The target is a DUF2513 domain-containing protein from Actinomycetes, possibly a single domain of it: MLVPTGHLPPLQQRLLRELDLCDLPAPEAAPESYAARGLDTDEVREALPALLWTGLVEQQEGDRGTLKLTWAGVAALRTAECDEMAARLSAIASFADTVARGAASRPVGYALKRLAEGAWTLEQAETYVRGADGA

The starting design is an 89-residue minibinder: SETLDEVLERHRRKLENGESFDIDELLEEVADFAERGEATFAHLQELYGILQMFKQKVKAEGYEAYREIAESEGNYEKFIKMADEYFNN

A model of the two together, with the target as the first chain:
């Protein structure tokens, strides 16, 4: 199976992360386990057949139908995480270079926080800093 | 209460010792110092270095996952080639 870089839908990636932490019963057997993790059981139920078909997740025999992450699932998750990290590191490095050319300030600190949290793009962070300097 | 140097060192040690590492916790802690005007460019460079260390750990774990698949399925060349394409290139 080929695991495409950066192609996991957000719900699937979140489900794989939770399975990486521990096995879960099927959503029908324990919907509260999914709700506690912020996962909509209807969406999980709809996504699960594809994950089983591609072999990223396996379902054990038994009353609870326990879901486990396969090694293929781990590979897919780590690929997606690696791509996510590269984007965050690139954005942080670019913003740090901008800070190096200017003095540190409260608007820069706020923009760095928003960028580091993934809430802002680099363009949004730079626009905010420019607007605060012009005030 | 910790200085930003102590925060960065604590998280670096977690990665170096194979301990649980929470990237969101690190970023939030650093951002709080930055918001107060207490972060320097040198602190940001150290943060970047820590994140690069974490990225390399994620790559290694991904490579190991492909190695496990290769051993399990007996198609070693195919899966190692895939691992090299995703994590070593």
């Amino acid at each position: 199976m080929l695991v495409p870089t950066g192609h996991l839908p957000p719900l699937q990636q979140r489900l794989l992360r939770e399975l990486d932490l521990c096995d879960l019963p099927a959503p029908e057997a324990a919907p509260e386990s999914y709700a506690a993790r912020g996962l909509d059981t209807d969406e999980v139920r709809e996504a699960l057949p594809a994950l089983l078909w591609t072999g990223l997740v396996e379902q054990q025999e038994g009353d609870r139908g326990t879901l486990k992450l396969t090694w293929a699932g781990v590979a897919a998750l780590r690929t997606a995480e690696c791509d996510e990290m590269a984007a965050r590191l690139s954005a942080i490095a670019s913003f740090a270079d901008t800070v190096a050319r200017g003095a540190a300030s409260r608007p820069v600190g706020y923009a760095l926080k928003r960028l580091a949290e993934g809430a802002w793009t680099l363009e949004q962070a730079e626009t905010y800093v420019r607007g605060a300097d012009g005030a | 209460s910790e200085t930003l140097d102590e925060v960065l060192e604590r998280h670096r040690r977690k990665l170096e010792n194979g301990e649980s590492f929470d990237i969101d916790e690190l970023l939030e802690e650093v951002a709080d110092f930055a918001e107060r005007g207490e972060a320097t460019f040198a602190h940001l460079q150290e943060l970047y270095g820590i994140l690069q260390m974490f990225k390399q750990k994620v790559k290694a774990e991904g490579y190991e996952a492909y190695r496990e698949i290769a051993e399990s399925e007996g198609n070693y060349e195919k899966f190692i080639k895939m691992a090299d394409e995703y994590f070593n290139n």

The site is a largely helical surface. The binder's third helix lies along target residues from Trp71 to Ala100, including the nonpolar Met85 and Leu89. Its second helix forms salt bridges with target Arg88 and Lys113, and its fourth reaches target Pro4, Thr5, Arg78 and Thr79. Every structure and outcome described here is computed rather than measured.

## Gly62→Gln

Binder Gly62, in the third helix, only grazes target Arg78. What happens when it gains a glutamine side chain?

Predicted binding is much weaker, and the mutant cannot be placed reliably on the target. There may be little room for a side chain here. The starting design remains the parent sequence, the best so far and the basis for the next change.

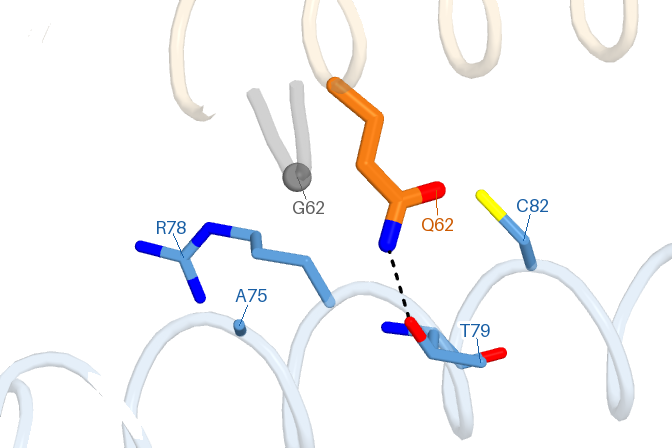
Gly62→Gln, with the old residue in gray, the new in orange, and target Ala75, Arg78, Thr79 and Cys82 in blue. Here and below, any dashes link polar atoms that lie close in one sampled model; some don't hold up in repeat predictions, and the text doesn't count them.

## Asp24→Asn

In the second helix, binder Asp24 forms a salt bridge with target Arg88. Can asparagine, similar in shape but neutral, take its place?

Predicted affinity is far lower, and no dependable binding arrangement emerges. The negative charge probably matters, and Asp24 stays.

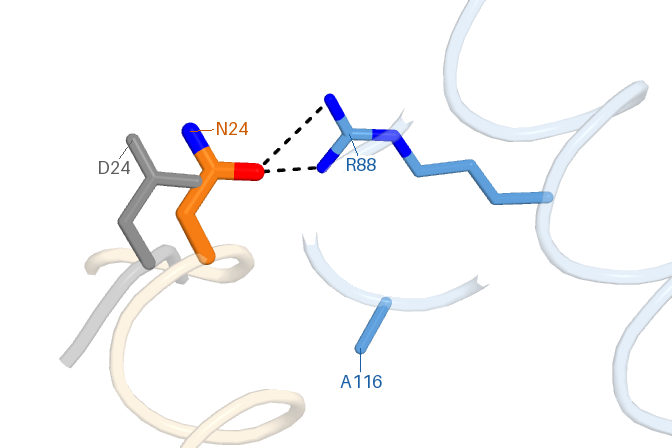
Asp24→Asn beside target Arg88 and Ala116.

## Ala39→Leu

Binder Ala39 sits in a loop and brushes target Ala104. How does the larger leucine fare?

The modelled interface deteriorates sharply, so alanine is kept. The mutant's contacts are too uncertain to explain why, though the loop may not accommodate the bulk.

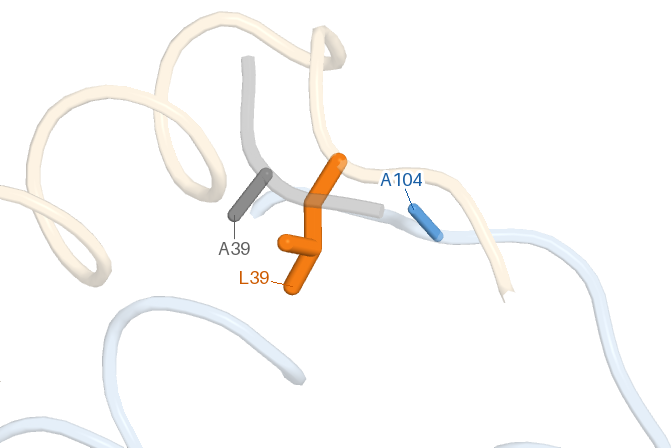
Ala39→Leu near target Ala104.

## Phe41→Lys

Binder Phe41, in the third helix, rests against target Ala96 and Ala100. What does lysine do there?

The change is predicted to impair binding severely, leaving the binder's placement unclear. These alanines offer a nonpolar patch that likely suits a ring better than a charge. The parent sequence keeps Phe41.

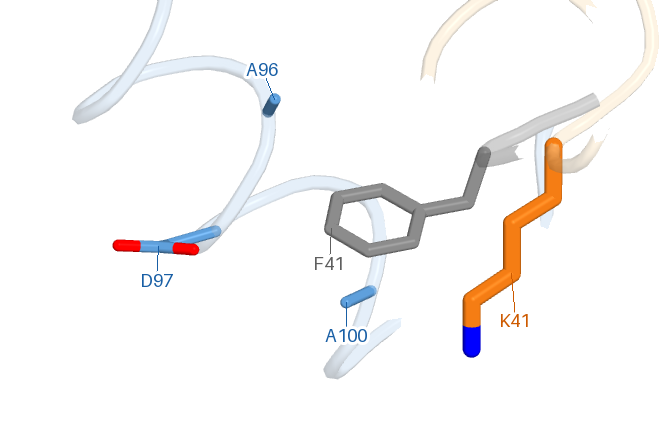
Phe41→Lys overlaid on the parent's pose, with target Ala96, Asp97 and Ala100.

## Gly62→Asp

Binder Gly62 lies just within reach of the positively charged target Arg78. How does a negative aspartate affect things?

Predicted binding is again much weaker, with no trustworthy pose, and glycine stays. Any attraction may be outweighed by the cost of fitting in a side chain.

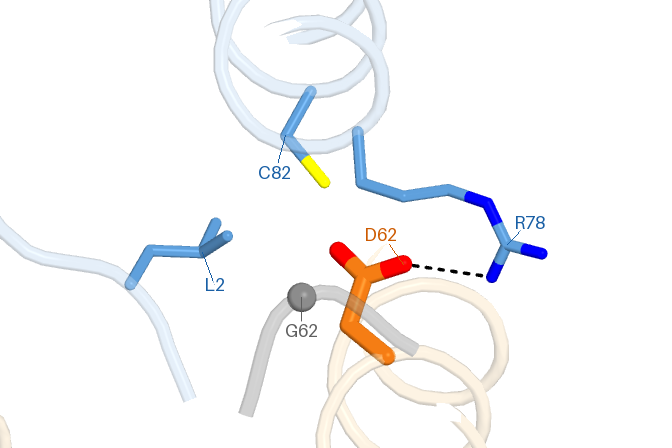
Gly62→Asp with target Leu2, Arg78 and Cys82.

## Gly74→Glu

Binder Gly74 lies in a loop and makes no lasting contact with the target. Does a change to glutamate matter?

It does: predicted affinity is far lower, and the change is dropped. The complex is poorly defined, and contacts offer no explanation. Glycine can adopt backbone angles that other residues resist, which this loop may need.

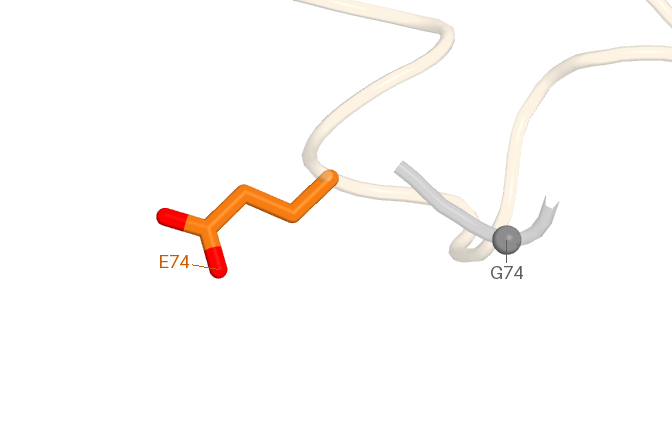
Gly74→Glu overlaid on the parent's pose, with no target residue near enough to draw.

## Tyr86→Gln

From the fourth helix, binder Tyr86 contacts target Pro4, Thr5 and Thr79. What follows when glutamine replaces it?

The modelled interface improves, and this mutant becomes the parent sequence. Gln86 still touches Thr79 but leaves Pro4 and Thr5. Lost contacts alone do not explain a gain; perhaps a slimmer, flexible side chain lets the neighbouring helices settle better.

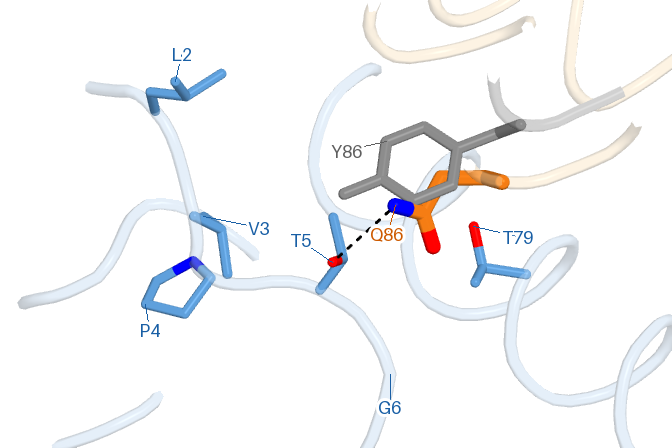
Tyr86→Gln with target Leu2 through Gly6, and Thr79.

## Ala65→Leu

Binder Ala65, in the third helix, sits against target Val74 and Ala75. How does this nonpolar patch take to leucine?

Predicted binding is much weaker than for the new parent sequence, and the binder's position is uncertain. The helices probably approach too closely for leucine, and Ala65 remains.

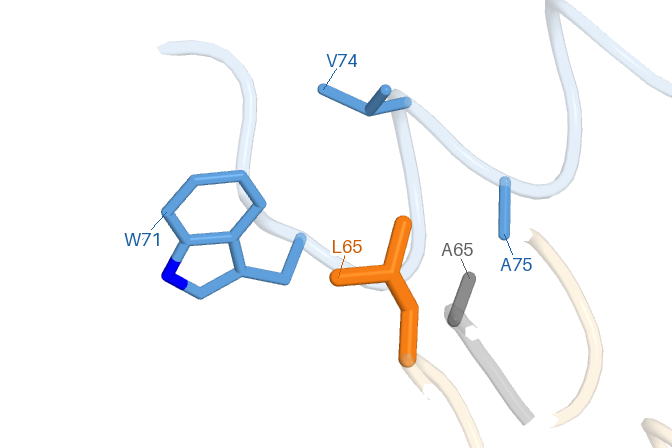
Ala65→Leu facing target Trp71, Val74 and Ala75.

## Ile69→Arg

A helical turn further on, binder Ile69 leans on target Trp71 and Ala72. Can arginine, which often stacks on aromatic rings, serve here?

The modelled interface deteriorates badly, with no clear docking arrangement. The patch seems to prefer a compact nonpolar partner to a long charged one, and Ile69 is retained.

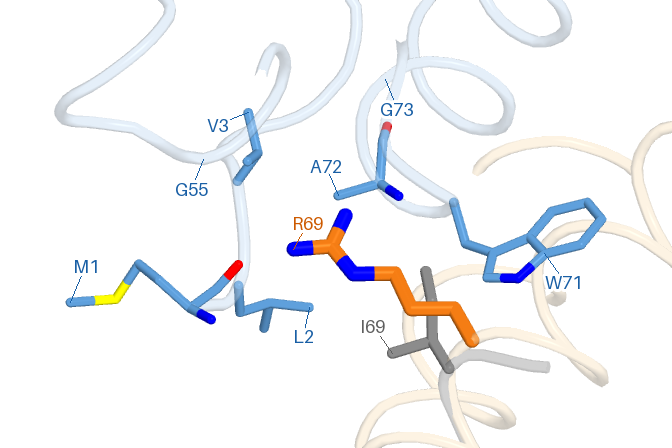
Ile69→Arg overlaid on the parent's pose, with target residues including Leu2, Trp71 and Ala72.

## Ile69→Gly

What if binder Ile69 instead becomes glycine, removing the side chain that meets target Trp71 and Ala72?

Predicted affinity is far lower, and isoleucine stays. No reliable structure shows why, but both replacements point to a need for nonpolar bulk. Glycine may also loosen the helix.

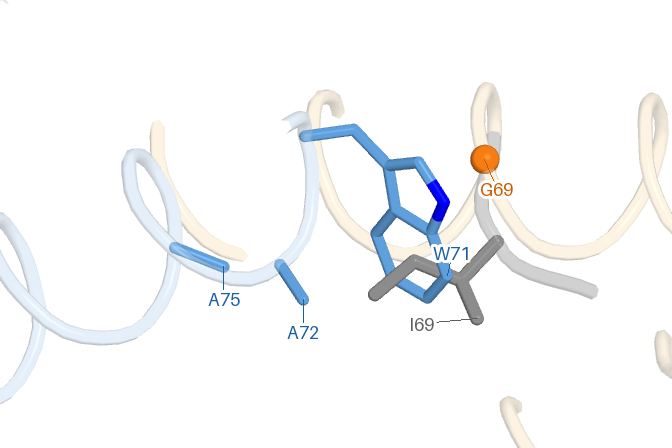
Ile69→Gly with target Trp71, Ala72 and Ala75.

## Tyr66→Phe

Binder Tyr66, in the third helix, touches target Ala75. What is the effect of phenylalanine, the same ring without the hydroxyl?

This small change is predicted to impair binding greatly and is discarded. The mutant has no well-defined pose. The hydroxyl appears important, although the parent's contacts do not reveal its role.

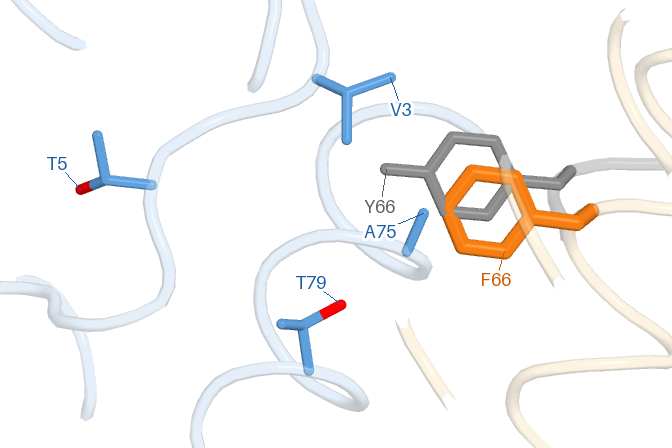
Tyr66→Phe among target Val3, Thr5, Ala75 and Thr79.

## Val58→Leu

Binder Val58, also in the third helix, meets target Arg78, Glu81 and Cys82. How does leucine, one carbon larger, compare?

Predicted binding is stronger, so Leu58 joins Gln86 in the parent sequence. It lies against Arg78 and Glu81 and no longer touches Cys82. The contacts leave the reason open, but leucine favors helices more than valine does and may better fit the nonpolar stems of these charged residues.

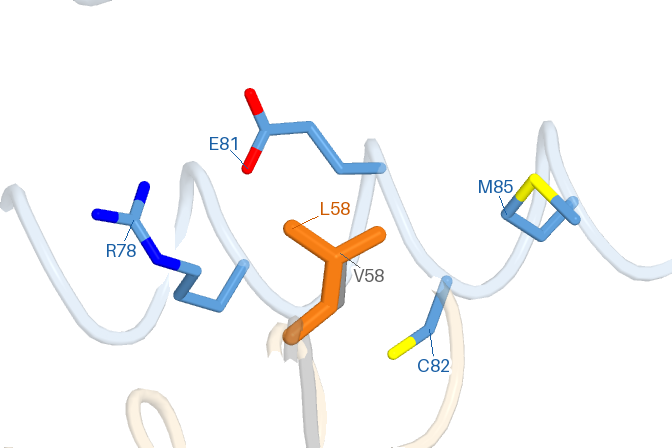
Val58→Leu with target Arg78, Glu81, Cys82 and Met85, the old binder overlaid on the new pose.

## Tyr66→Thr

In this parent sequence, binder Tyr66 contacts target Val3 and Ala75. Can threonine, with a hydroxyl but no ring, stand in?

Predicted affinity is much lower, the binding geometry is unresolved, and Tyr66 stays. Together with the phenylalanine mutant, this suggests that ring and hydroxyl are both needed, perhaps because one positions the other.

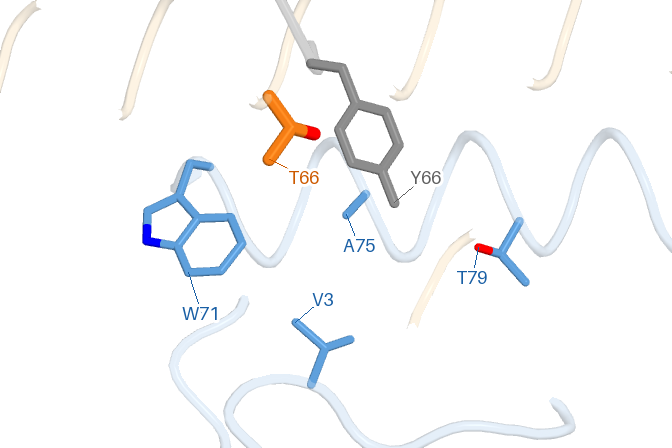
Tyr66→Thr with target Val3, Trp71, Ala75 and Thr79.

## Gly62→Trp

Binder Gly62 still only skims target Arg78. What does tryptophan's broad ring bring?

The modelled interface deteriorates steeply, yielding no convincing complex, so glycine is kept. Crowding would account for this, as it would for glutamine and aspartate.

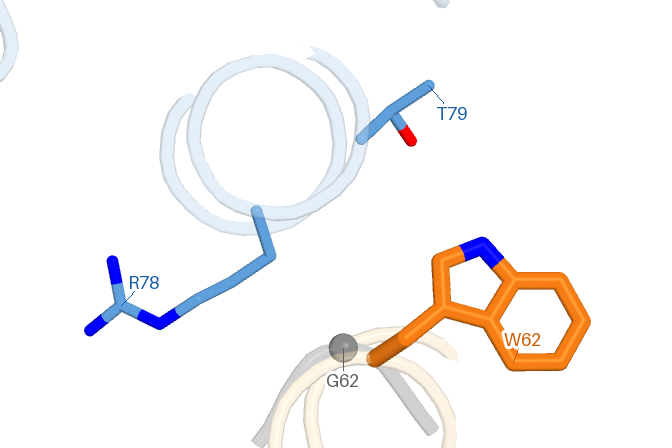
Gly62→Trp overlaid on the parent's pose, with target Arg78 and Thr79.

## Gly62→Gln in a different parent

With binder Leu58 and Gln86 in place, does glutamine behave differently at Gly62, on the fringe of target Arg78?

Predicted binding is once more far weaker, and the parent sequence stands. This time the contacts can be read: Gln62 presses against Arg78 and hydrogen-bonds to target Thr79, while binder Phe87 loses its hold on target Arg78, Thr79 and Cys82. Glutamine apparently displaces the ring, so a new contact may cost more than it adds.

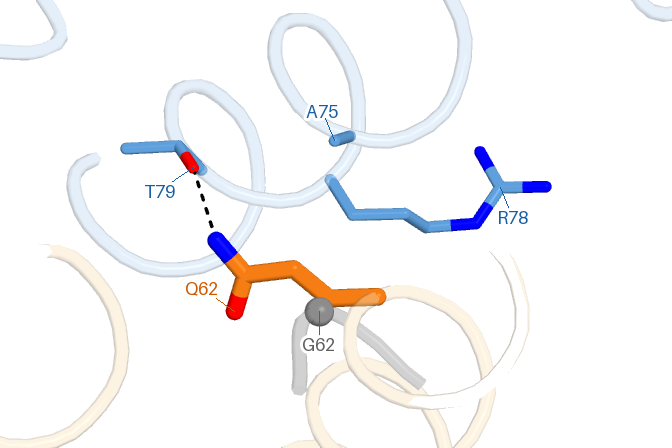
Gly62→Gln with target Ala75, Arg78 and Thr79.

## Ile23→Ser

Binder Ile23, in the second helix, lies against target Met85 and Arg88. What comes of a small, polar serine?

Predicted affinity is higher, and the change is kept. Ser23 gives up that packing and hydrogen-bonds to Arg88. Further along, binder Ala31 gains contact with target Gly109 and Leu112, and binder Ala34 gains a backbone hydrogen bond to target Ser105. The smaller residue may let the whole helix sit closer.

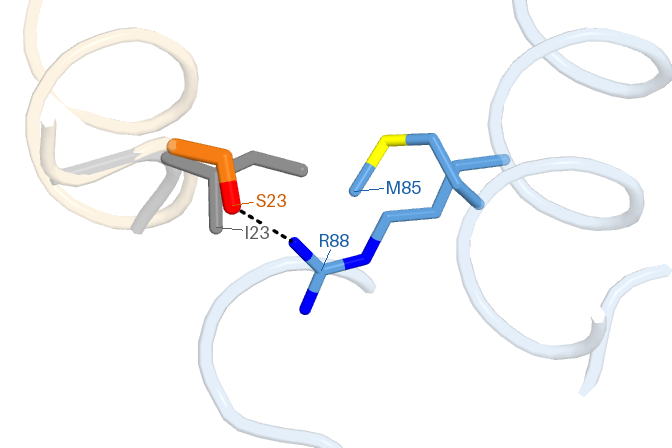
Ile23→Ser with target Met85 and Arg88, the old binder overlaid on the new pose.

## What the predictions favor

The best design carries Ile23→Ser, Val58→Leu and Tyr86→Gln, and its predicted binding is far stronger than the starting design's.

Its sequence is: SETLDEVLERHRRKLENGESFDSDELLEEVADFAERGEATFAHLQELYGILQMFKQKLKAEGYEAYREIAESEGNYEKFIKMADEQFNN

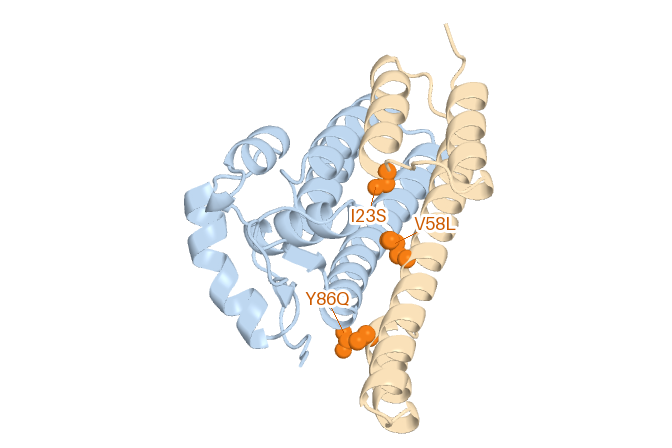
The final complex, with the target in pale blue, the binder in pale orange and the changed side chains as orange spheres.

The predictions favor a largely nonpolar face on the binder's third helix. That means Phe41 against target Ala96 and Ala100, a small Ala65 and a full Tyr66 beside target Ala75, and Ile69 on target Trp71. Leucine is preferred to valine at binder position 58. Binder Leu44, Tyr48, Leu51 and Phe54 cover the middle of the site, though no mutant tests them.

Polar residues flank this face. Target Arg88 is best served by a negative charge at binder position 24 and a small hydrogen-bonding residue at 23, while binder Asp32 and Glu35, also untested, pair with target Lys113. At binder position 86, glutamine is favored over tyrosine.

Within the binder, the predictions disfavor a positive charge at 41 or 69, removing the side chain at 69, extra bulk at 39 or 65, and glutamate in place of the loop's Gly74. They also disfavor every side chain tried at 62, where glycine appears to leave room for binder Phe87 to reach the target.